Interviewer: The target is a DUF4097 domain-containing protein from Oceanobacillus.

Target sequence: MIGRKAEMERITKLINGNEVKEIQIDISVSNITVEPYEGNDIELTYTQKIDKPLWDIHVQEGILSIHLQHKNTIIRRTEDYKLKIKLPREFILAGSINNGVGHIRIAEIIIGEFTIQLGSGGVHCEKVEANNLSMHVGAGNIRLRHIHATNLDAQTGTGSISTKDIKGNTDLNSGVGNINIALEKDANIKLDLSTGIGKVIRDGWSESSSAIGNTSILQREEEHGICAVTGVGNIKVHKESETVGNL

Starting minibinder sequence: SDEFDRTAEYVEHVLETNDDMSDEAREKLKANLKAYRAVVKLYRAQPGNKALRKGVDILGQGMMRIIINA

Here is the predicted structure of the unmutated complex.
């Protein structure tokens, strides 16, 4: 009774990707990963307690629906209900994740239109090409590395946003927290940066500066830009110094 | 009572009455409410500060996201 470990089961399900246009995930508590693999089907690997089989997964009218919700059962551990999605390399991800609590990791994926809504936890995206990618977190950090998107929107109520190598029109917003933007040495990106209380810090330019409140860096627009706002916190933009790698 | 006070009171009501929320979501909602009240106070002292107002709005949205997805 008290102190007994529930037995866990791990289930793998294969879905014909040709039948899927969108993946819609609606769960209360889960750690979610999305990554490519060499298979031809969408591979779903998920865990649950054997005596609480709460996953509901089906395909209807081109939509792969993945649900983990309950009316009267409280899921308290993200480790108990994990979801791993492996996509064929050519698959273009579209749809949404709605998750109450957990960490969401997306790596090496091509995205059409995708929206992430997370109550509490973190979002980590790495090596993603997208048309439109949006993520809104109630509480937690957002980490974005090597994201090439036509439009990228990242928002957290409380928490930090950290980016590296972002291309495309990008909006970053935090209610309370820091926004850190790492740019490559030769980046030619328009920056529009504002903090309500805190500093905007530019590091790695020939002139470092900080300001309280609103600061905007206007460069000749040739590609795309980043707009970043935090209510309370610092915004730091770091431009990598050229490293003499042959030395 | 204004919009900010009503939002804070609603969130406090949810914290007191919602028994289905996970412990992590409840803890984060409490922390976000504390942050919300603090930033509202700062904004009221500087009502022309657009970035502070954006922060209030984003904190409010964040609290609702925790509640809706709990």
């Amino acid at each position: 009774m008290i102190g007994r470990k529930a037995e866990m089961e791990r289930i793998t399900k294969l879905i014909n990707g040709n039948e899927v246009k969108e993946i819609q995930i609606d769960i209360s508590v889960s750690n979610i990963t999305v990554e490519p693999y060499e298979g031809n089907d969408i591979e779903l690997t998920y865990t649950q307690k054997i005596d609480k089989p709460l996953w509901d997964i089906h395909v209807q009218e081109g939509i792969l629906s993945i649900h983990l919700q309950h009316k009267n059962t409280i899921i308290r551990r993200t480790e108990d209900y994990k979801l791993k999605i492996k996509l064929p390399r050519e698959f273009i991800l579209a749809g949404s994740i709605n998750n109450g609590v957990g960490h969401i990791r997306i790596a090496e994926i091509i995205i059409g239109e995708f929206t992430i809504q997370l109550g509490s936890g973190g979002v980590h995206c790495e090596k993603v090409e997208a048309n439109n990618l949006s993520m809104h977190v109630g509480a937690g950090n957002i980490r974005l590395r090597h994201i090439h998107a036509t439009n990228l929107d990242a928002q957290t109520g409380t928490g930090s946003i950290s980016t590296k190598d972002i291309k495309g029109n990008t909006d970053l917003n935090s209610g309370v927290g820091n926004i850190n933007i790492a740019l490559e040495k030769d980046a030619n990106i328009k920056l529009d940066l504002s903090t309500g209380i805190g500093k905007v810090i530019r590091d790695g330019w020939s002139e470092s500066s900080s300001a309280i409140g609103n600061t905007s860096i206007l460069q000749r627009e040739e590609e795309h830009g980043i707009c970043a706002v935090t209510g309370v916190g610092n915004i730091k933009v770091h431009k990598e110094s050229e490293t003499v790698g042959n030395l | 009572s204004d919009e900010f006070d009503r939002t804070a009171e609603y969130v406090e009501h949810v914290l007191e009455t919602n028994d289905d929320m996970s412990d992590e979501a409840r803890e984060k909602l409490k922390a976000n409410l504390k942050a919300y009240r603090a930033v509202v106070k700062l904004y009221r002292a500087q009502p022309g500060n657009k970035a502070l107002r954006k922060g209030v709005d984003i904190l409010g949205q964040g609290m609702m996201r925790i509640i809706i997805n709990a």

Designer: Every structure and outcome here is a computational prediction, not an assay result.

Interviewer: What does V39Q do in the binder's helix 2?

Designer: Predicted binding stays about level, so the starting design remains the parent. Valine rests against target V232, whereas glutamine meets target G175 and V176 and hydrogen-bonds to the G157 backbone. The binder shifts and loses hydrogen bonds to target S120 and G138, which may cancel any gain.

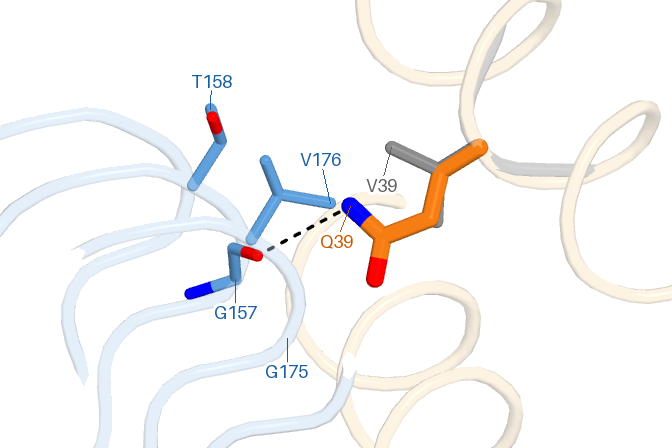
V39Q near target G157, G175 and V176, with the old binder overlaid on the new pose, the old side chain gray, the new one orange and target residues blue. Here and below, any dashes link polar atoms that lie close in one sampled model; only those that persist from model to model count as bonds in the text.

Interviewer: And L42I, further along that helix?

Designer: It is predicted to bind about as well. Leucine only grazes target I197 and V232. Isoleucine settles against I197, but binder L52 loses touch with target G196, suggesting an even trade.

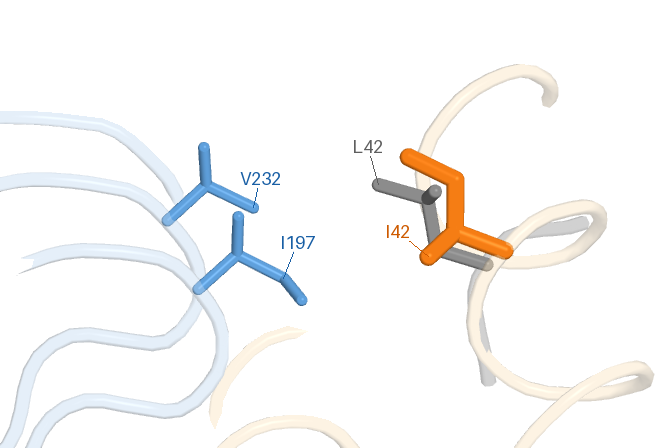
L42I beside target I197 and V232.

Interviewer: What about D19L/K54Q, in a loop and helix 3?

Designer: This variant is predicted to bind worse. Either residue at binder position 19 only brushes target I74. Glutamine at 54 gives up lysine's contact with target V229, and binder Q61 loses its hydrogen bond to target Q155. Those losses may matter, though neither edit is tested alone.

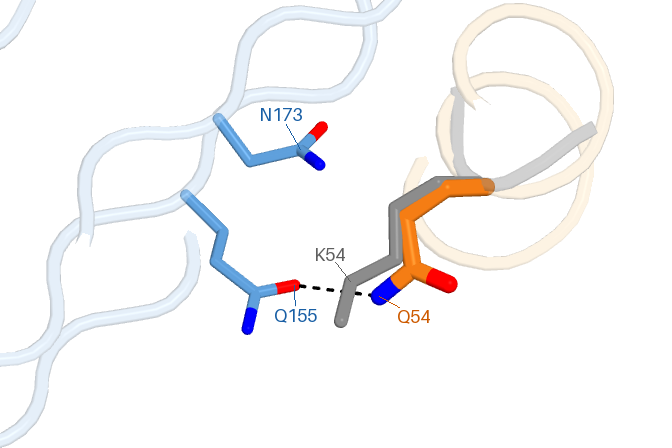
K54Q near target Q155 and N173, with the old binder overlaid on the new pose.

Interviewer: How does S22L fare, in the loop before helix 2?

Designer: It is predicted to boost binding and becomes the parent. Serine hardly reaches the target, while leucine lies against target V29 and V101. Covering these hydrophobic side chains plausibly outweighs the contacts that binder E24 and K28 lose around target S120.

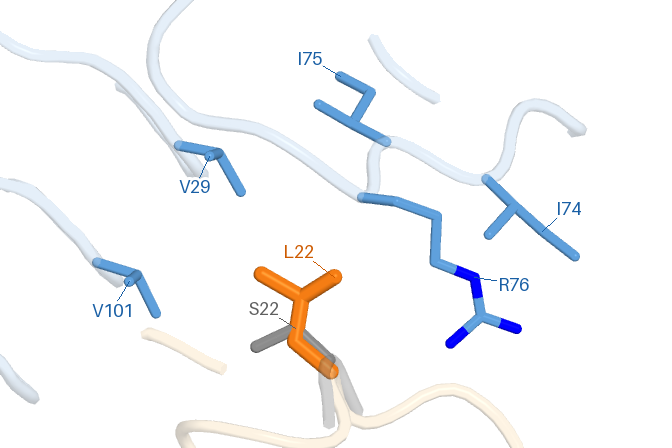
S22L among target V29, I75, R76 and V101.

Interviewer: On that parent, what comes of I58V in helix 3?

Designer: Predicted binding is much the same. The smaller valine keeps target Q155, S174 and G175 but lets go of N173, which binder K54 now touches. Isoleucine's extra carbon seems dispensable.

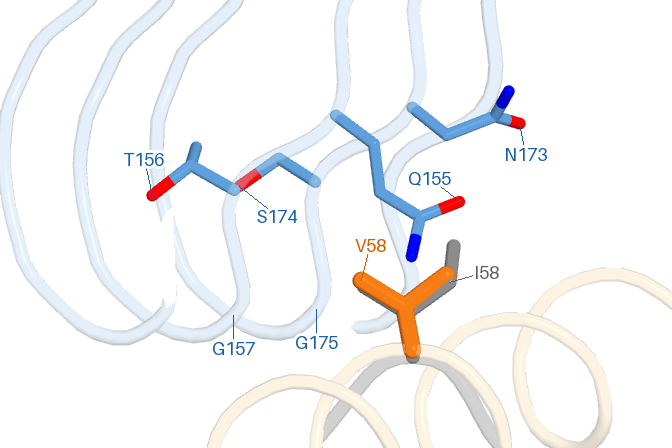
I58V beside target Q155, N173, S174 and G175.

Interviewer: And the loop edit D20E?

Designer: It makes little difference to predicted binding. Neither acid holds a lasting contact with the target, so the added length apparently has nothing to engage.

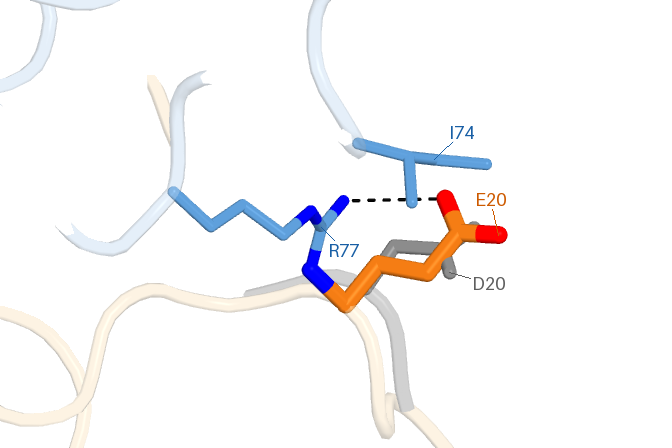
D20E with target I74 and R77.

Interviewer: What happens with L52F/K54E in helix 3?

Designer: The pair is predicted to diminish binding sharply. Leucine sits on target G196 and I197, but phenylalanine lies on G231 and V232. Glutamate keeps a hydrogen bond to target N173 while losing V229. The binder shifts, and its L22 leaves target V101. Added bulk, reversed charge or both could be responsible.

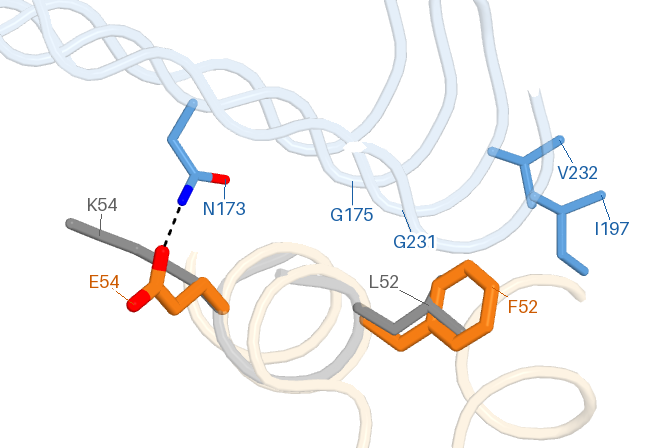
L52F/K54E near target N173, I197, G231 and V232, with the old binder overlaid on the new pose.

Interviewer: How about E24D/L59R, in helices 2 and 3?

Designer: That variant is predicted to bind far worse. Binder position 24 has only glancing contacts either way. Binder L59 lies against target G157, G175 and V176, whereas arginine leaves the glycines and hydrogen-bonds to target T158. Binder N32 and Q61 also lose hydrogen bonds. A long, charged side chain may fit poorly against these glycine-rich loops, though E24D could contribute.

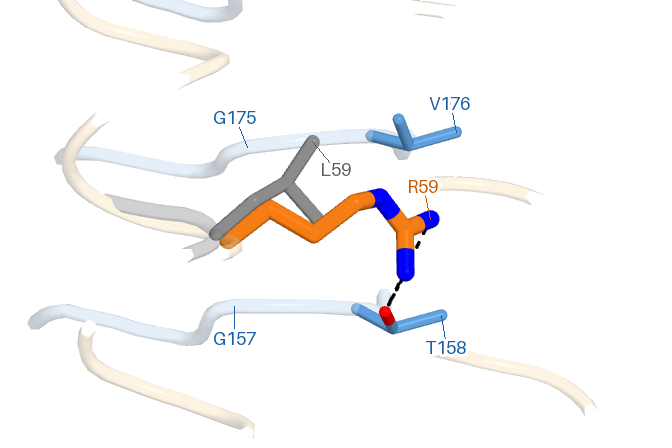
L59R among target G157, T158, G175 and V176.

Interviewer: What does D23T do at the start of helix 2?

Designer: Predicted binding holds steady. Aspartate forms a salt bridge with target R76, and threonine has no stable partner. The bridge apparently adds little, as is common when water competes for the charges.

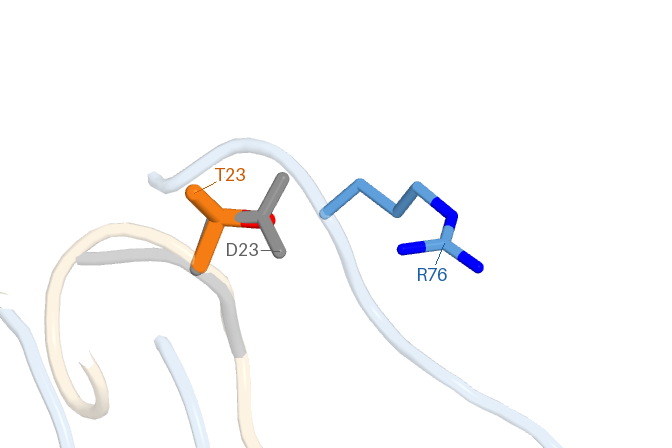
D23T with target R76.

Interviewer: Back in helix 3, what about I58T?

Designer: It is predicted to bind much like the parent. Threonine, branched like valine, keeps target Q155, S174 and G175 while losing N173. This fairly polar patch seems to accept a hydroxyl.

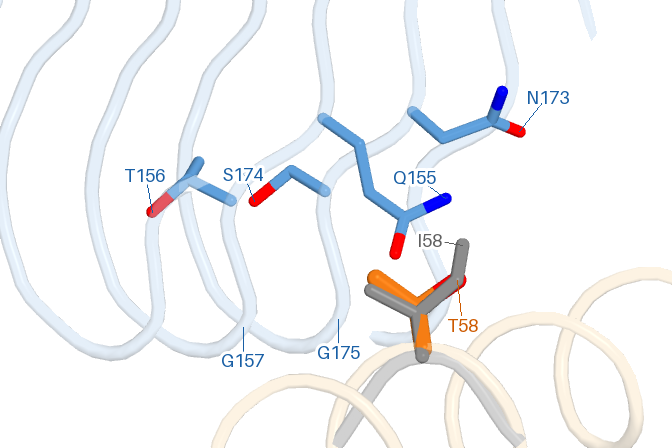
I58T beside target Q155, N173, S174 and G175.

Interviewer: And L52I/Q61M, in the same helix?

Designer: There is no clear change in predicted binding. Isoleucine trades target G196 and I197 for G231 and V232 as the binder shifts, and methionine cannot keep glutamine's hydrogen bond to target Q155. L52F/K54E makes a similar move, so that relocation alone does not explain its large predicted loss.

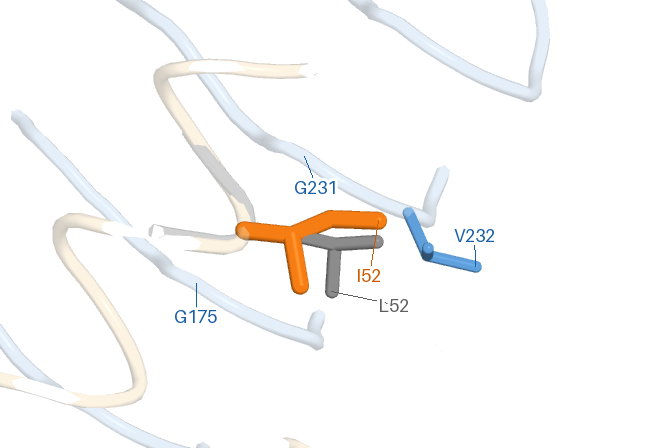
L52I near target G175, G231 and V232, with the old binder overlaid on the new pose.

Interviewer: What does an aromatic ring do, in I58Y?

Designer: Predicted binding is again about level. Tyrosine keeps isoleucine's partners, reaches target V229 and hydrogen-bonds to target N173. Meanwhile binder L59 loses target G157 and binder N69 loses target G100, perhaps offsetting the additions.

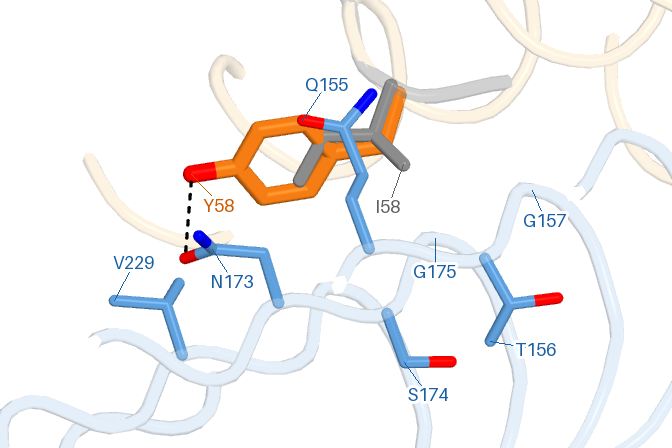
I58Y beside target Q155, N173, G175 and V229.

Interviewer: How does L22H/R65I fare, in the loop and helix 3?

Designer: It is predicted to bind better, and both edits carry forward in the new parent. Histidine keeps target V29 and V101, and also leans on target R76 and hydrogen-bonds to its backbone. Isoleucine gives up arginine's hydrogen bonds to target Q117 and H136, resting on H136 and G138. Binder E24 and K28 regain their contacts with target S120. The backbone bond and the compact hydrophobic side chain may each help, but their effects cannot be separated.

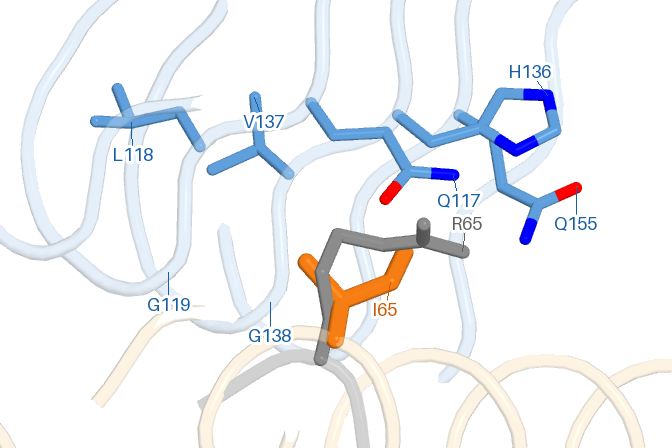
R65I near target Q117, H136 and G138.

Interviewer: From there, what about the charge reversals E24K/K54E?

Designer: They are predicted to diminish binding. Lysine at 24 stays on target V101 but lacks glutamate's hydrogen bond to target S120. Glutamate at 54 still touches target V229, while binder L52 loses target G196. The lost contacts or either new charge might account for it.

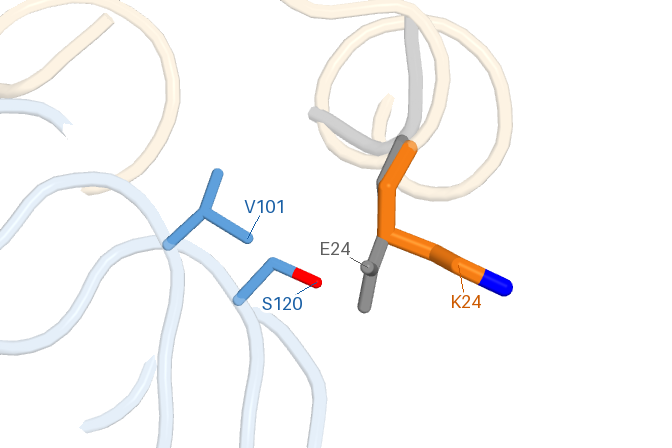
E24K beside target V101 and S120.

Interviewer: What comes of N32D/A51F, in helices 2 and 3?

Designer: The variant is predicted to bind about equally well. Aspartate keeps the hydrogen bond to target T158 but loses the one to the G138 backbone. Phenylalanine retains alanine's contacts with target S194 and T195 and extends to N214, without evident net benefit.

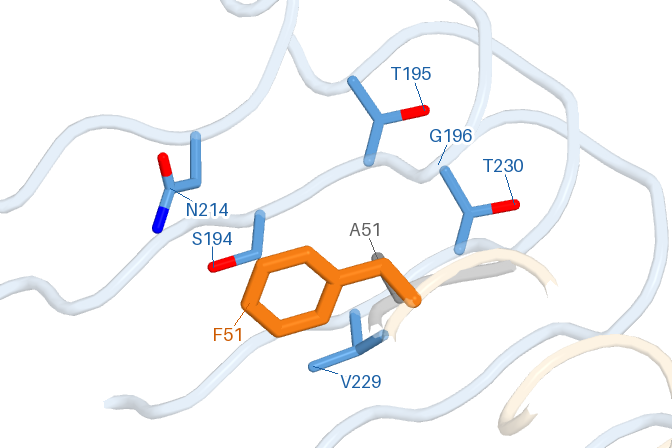
A51F near target S194, T195 and N214.

Interviewer: And N32D alone?

Designer: Predicted binding is essentially unchanged. Again the bond to target T158 survives and the bond to target G138 goes, probably because aspartate lacks asparagine's hydrogen-donating amide. That bond seems expendable, and A51F in the previous pair looks roughly neutral.

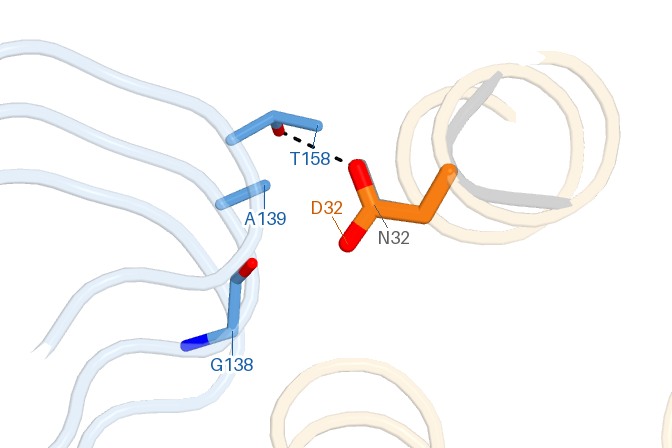
N32D beside target G138, A139 and T158.

Interviewer: What happens with N32K/L42F in helix 2?

Designer: It is predicted to bind much worse. Lysine keeps target T158 and adds A139 but loses the G138 bond, while phenylalanine meets target I197. Binder E24, K28 and L52 lose contact with target V101, S120 and G196, respectively. Since N32D tolerates losing the same bond, the larger side chains may instead be disturbing how the helix sits, though neither can be singled out.

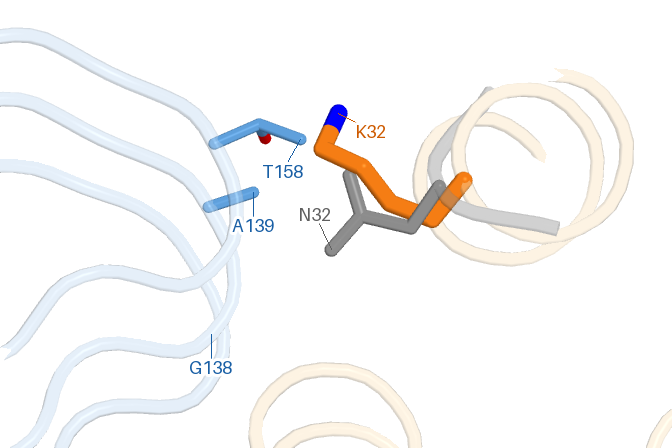
N32K beside target G138, A139 and T158.

Interviewer: Which design comes out best overall?

Designer: The one carrying S22H/R65I relative to the start. It is predicted to bind better than the starting design, and its interface is modelled with confidence.

Final sequence: SDEFDRTAEYVEHVLETNDDMHDEAREKLKANLKAYRAVVKLYRAQPGNKALRKGVDILGQGMMIIIINA

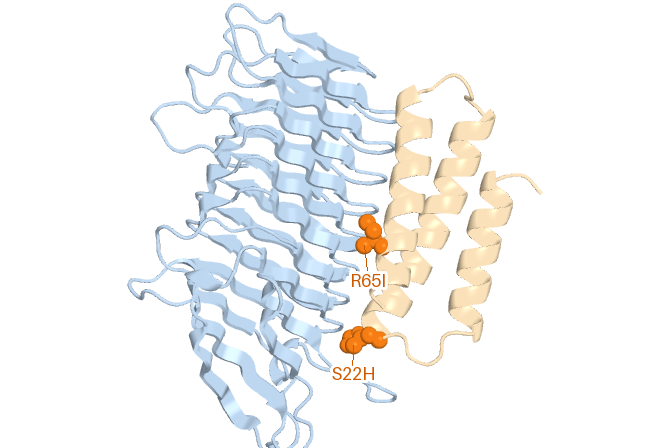
The final complex, with the target pale blue, the binder pale orange and the changed side chains, H22 and I65, as orange spheres.

Interviewer: What does this target want from a binder?

Designer: The predictions favor a side chain at binder position 22 large enough to cover target V29 and V101. Leucine serves, and histidine, which also bonds to the target R76 backbone, does better when paired with isoleucine at 65. Aliphatic binder residues L52, L59 and I66 cover the target's glycine-rich loops. Around them, binder E24 hydrogen-bonds to target S120, and asparagine or aspartate at 32 to target T158. Binder position 58 accepts small, polar or aromatic side chains, and the edits at 20 and 23 matter little.

The predictions disfavor the pairs that put a long, positive side chain at binder position 32 or 59, and every pair that replaces binder K54. Those cautions apply to combinations, so the partner edits, including phenylalanine at 42 or 52 and replacements of E24, may share the cost.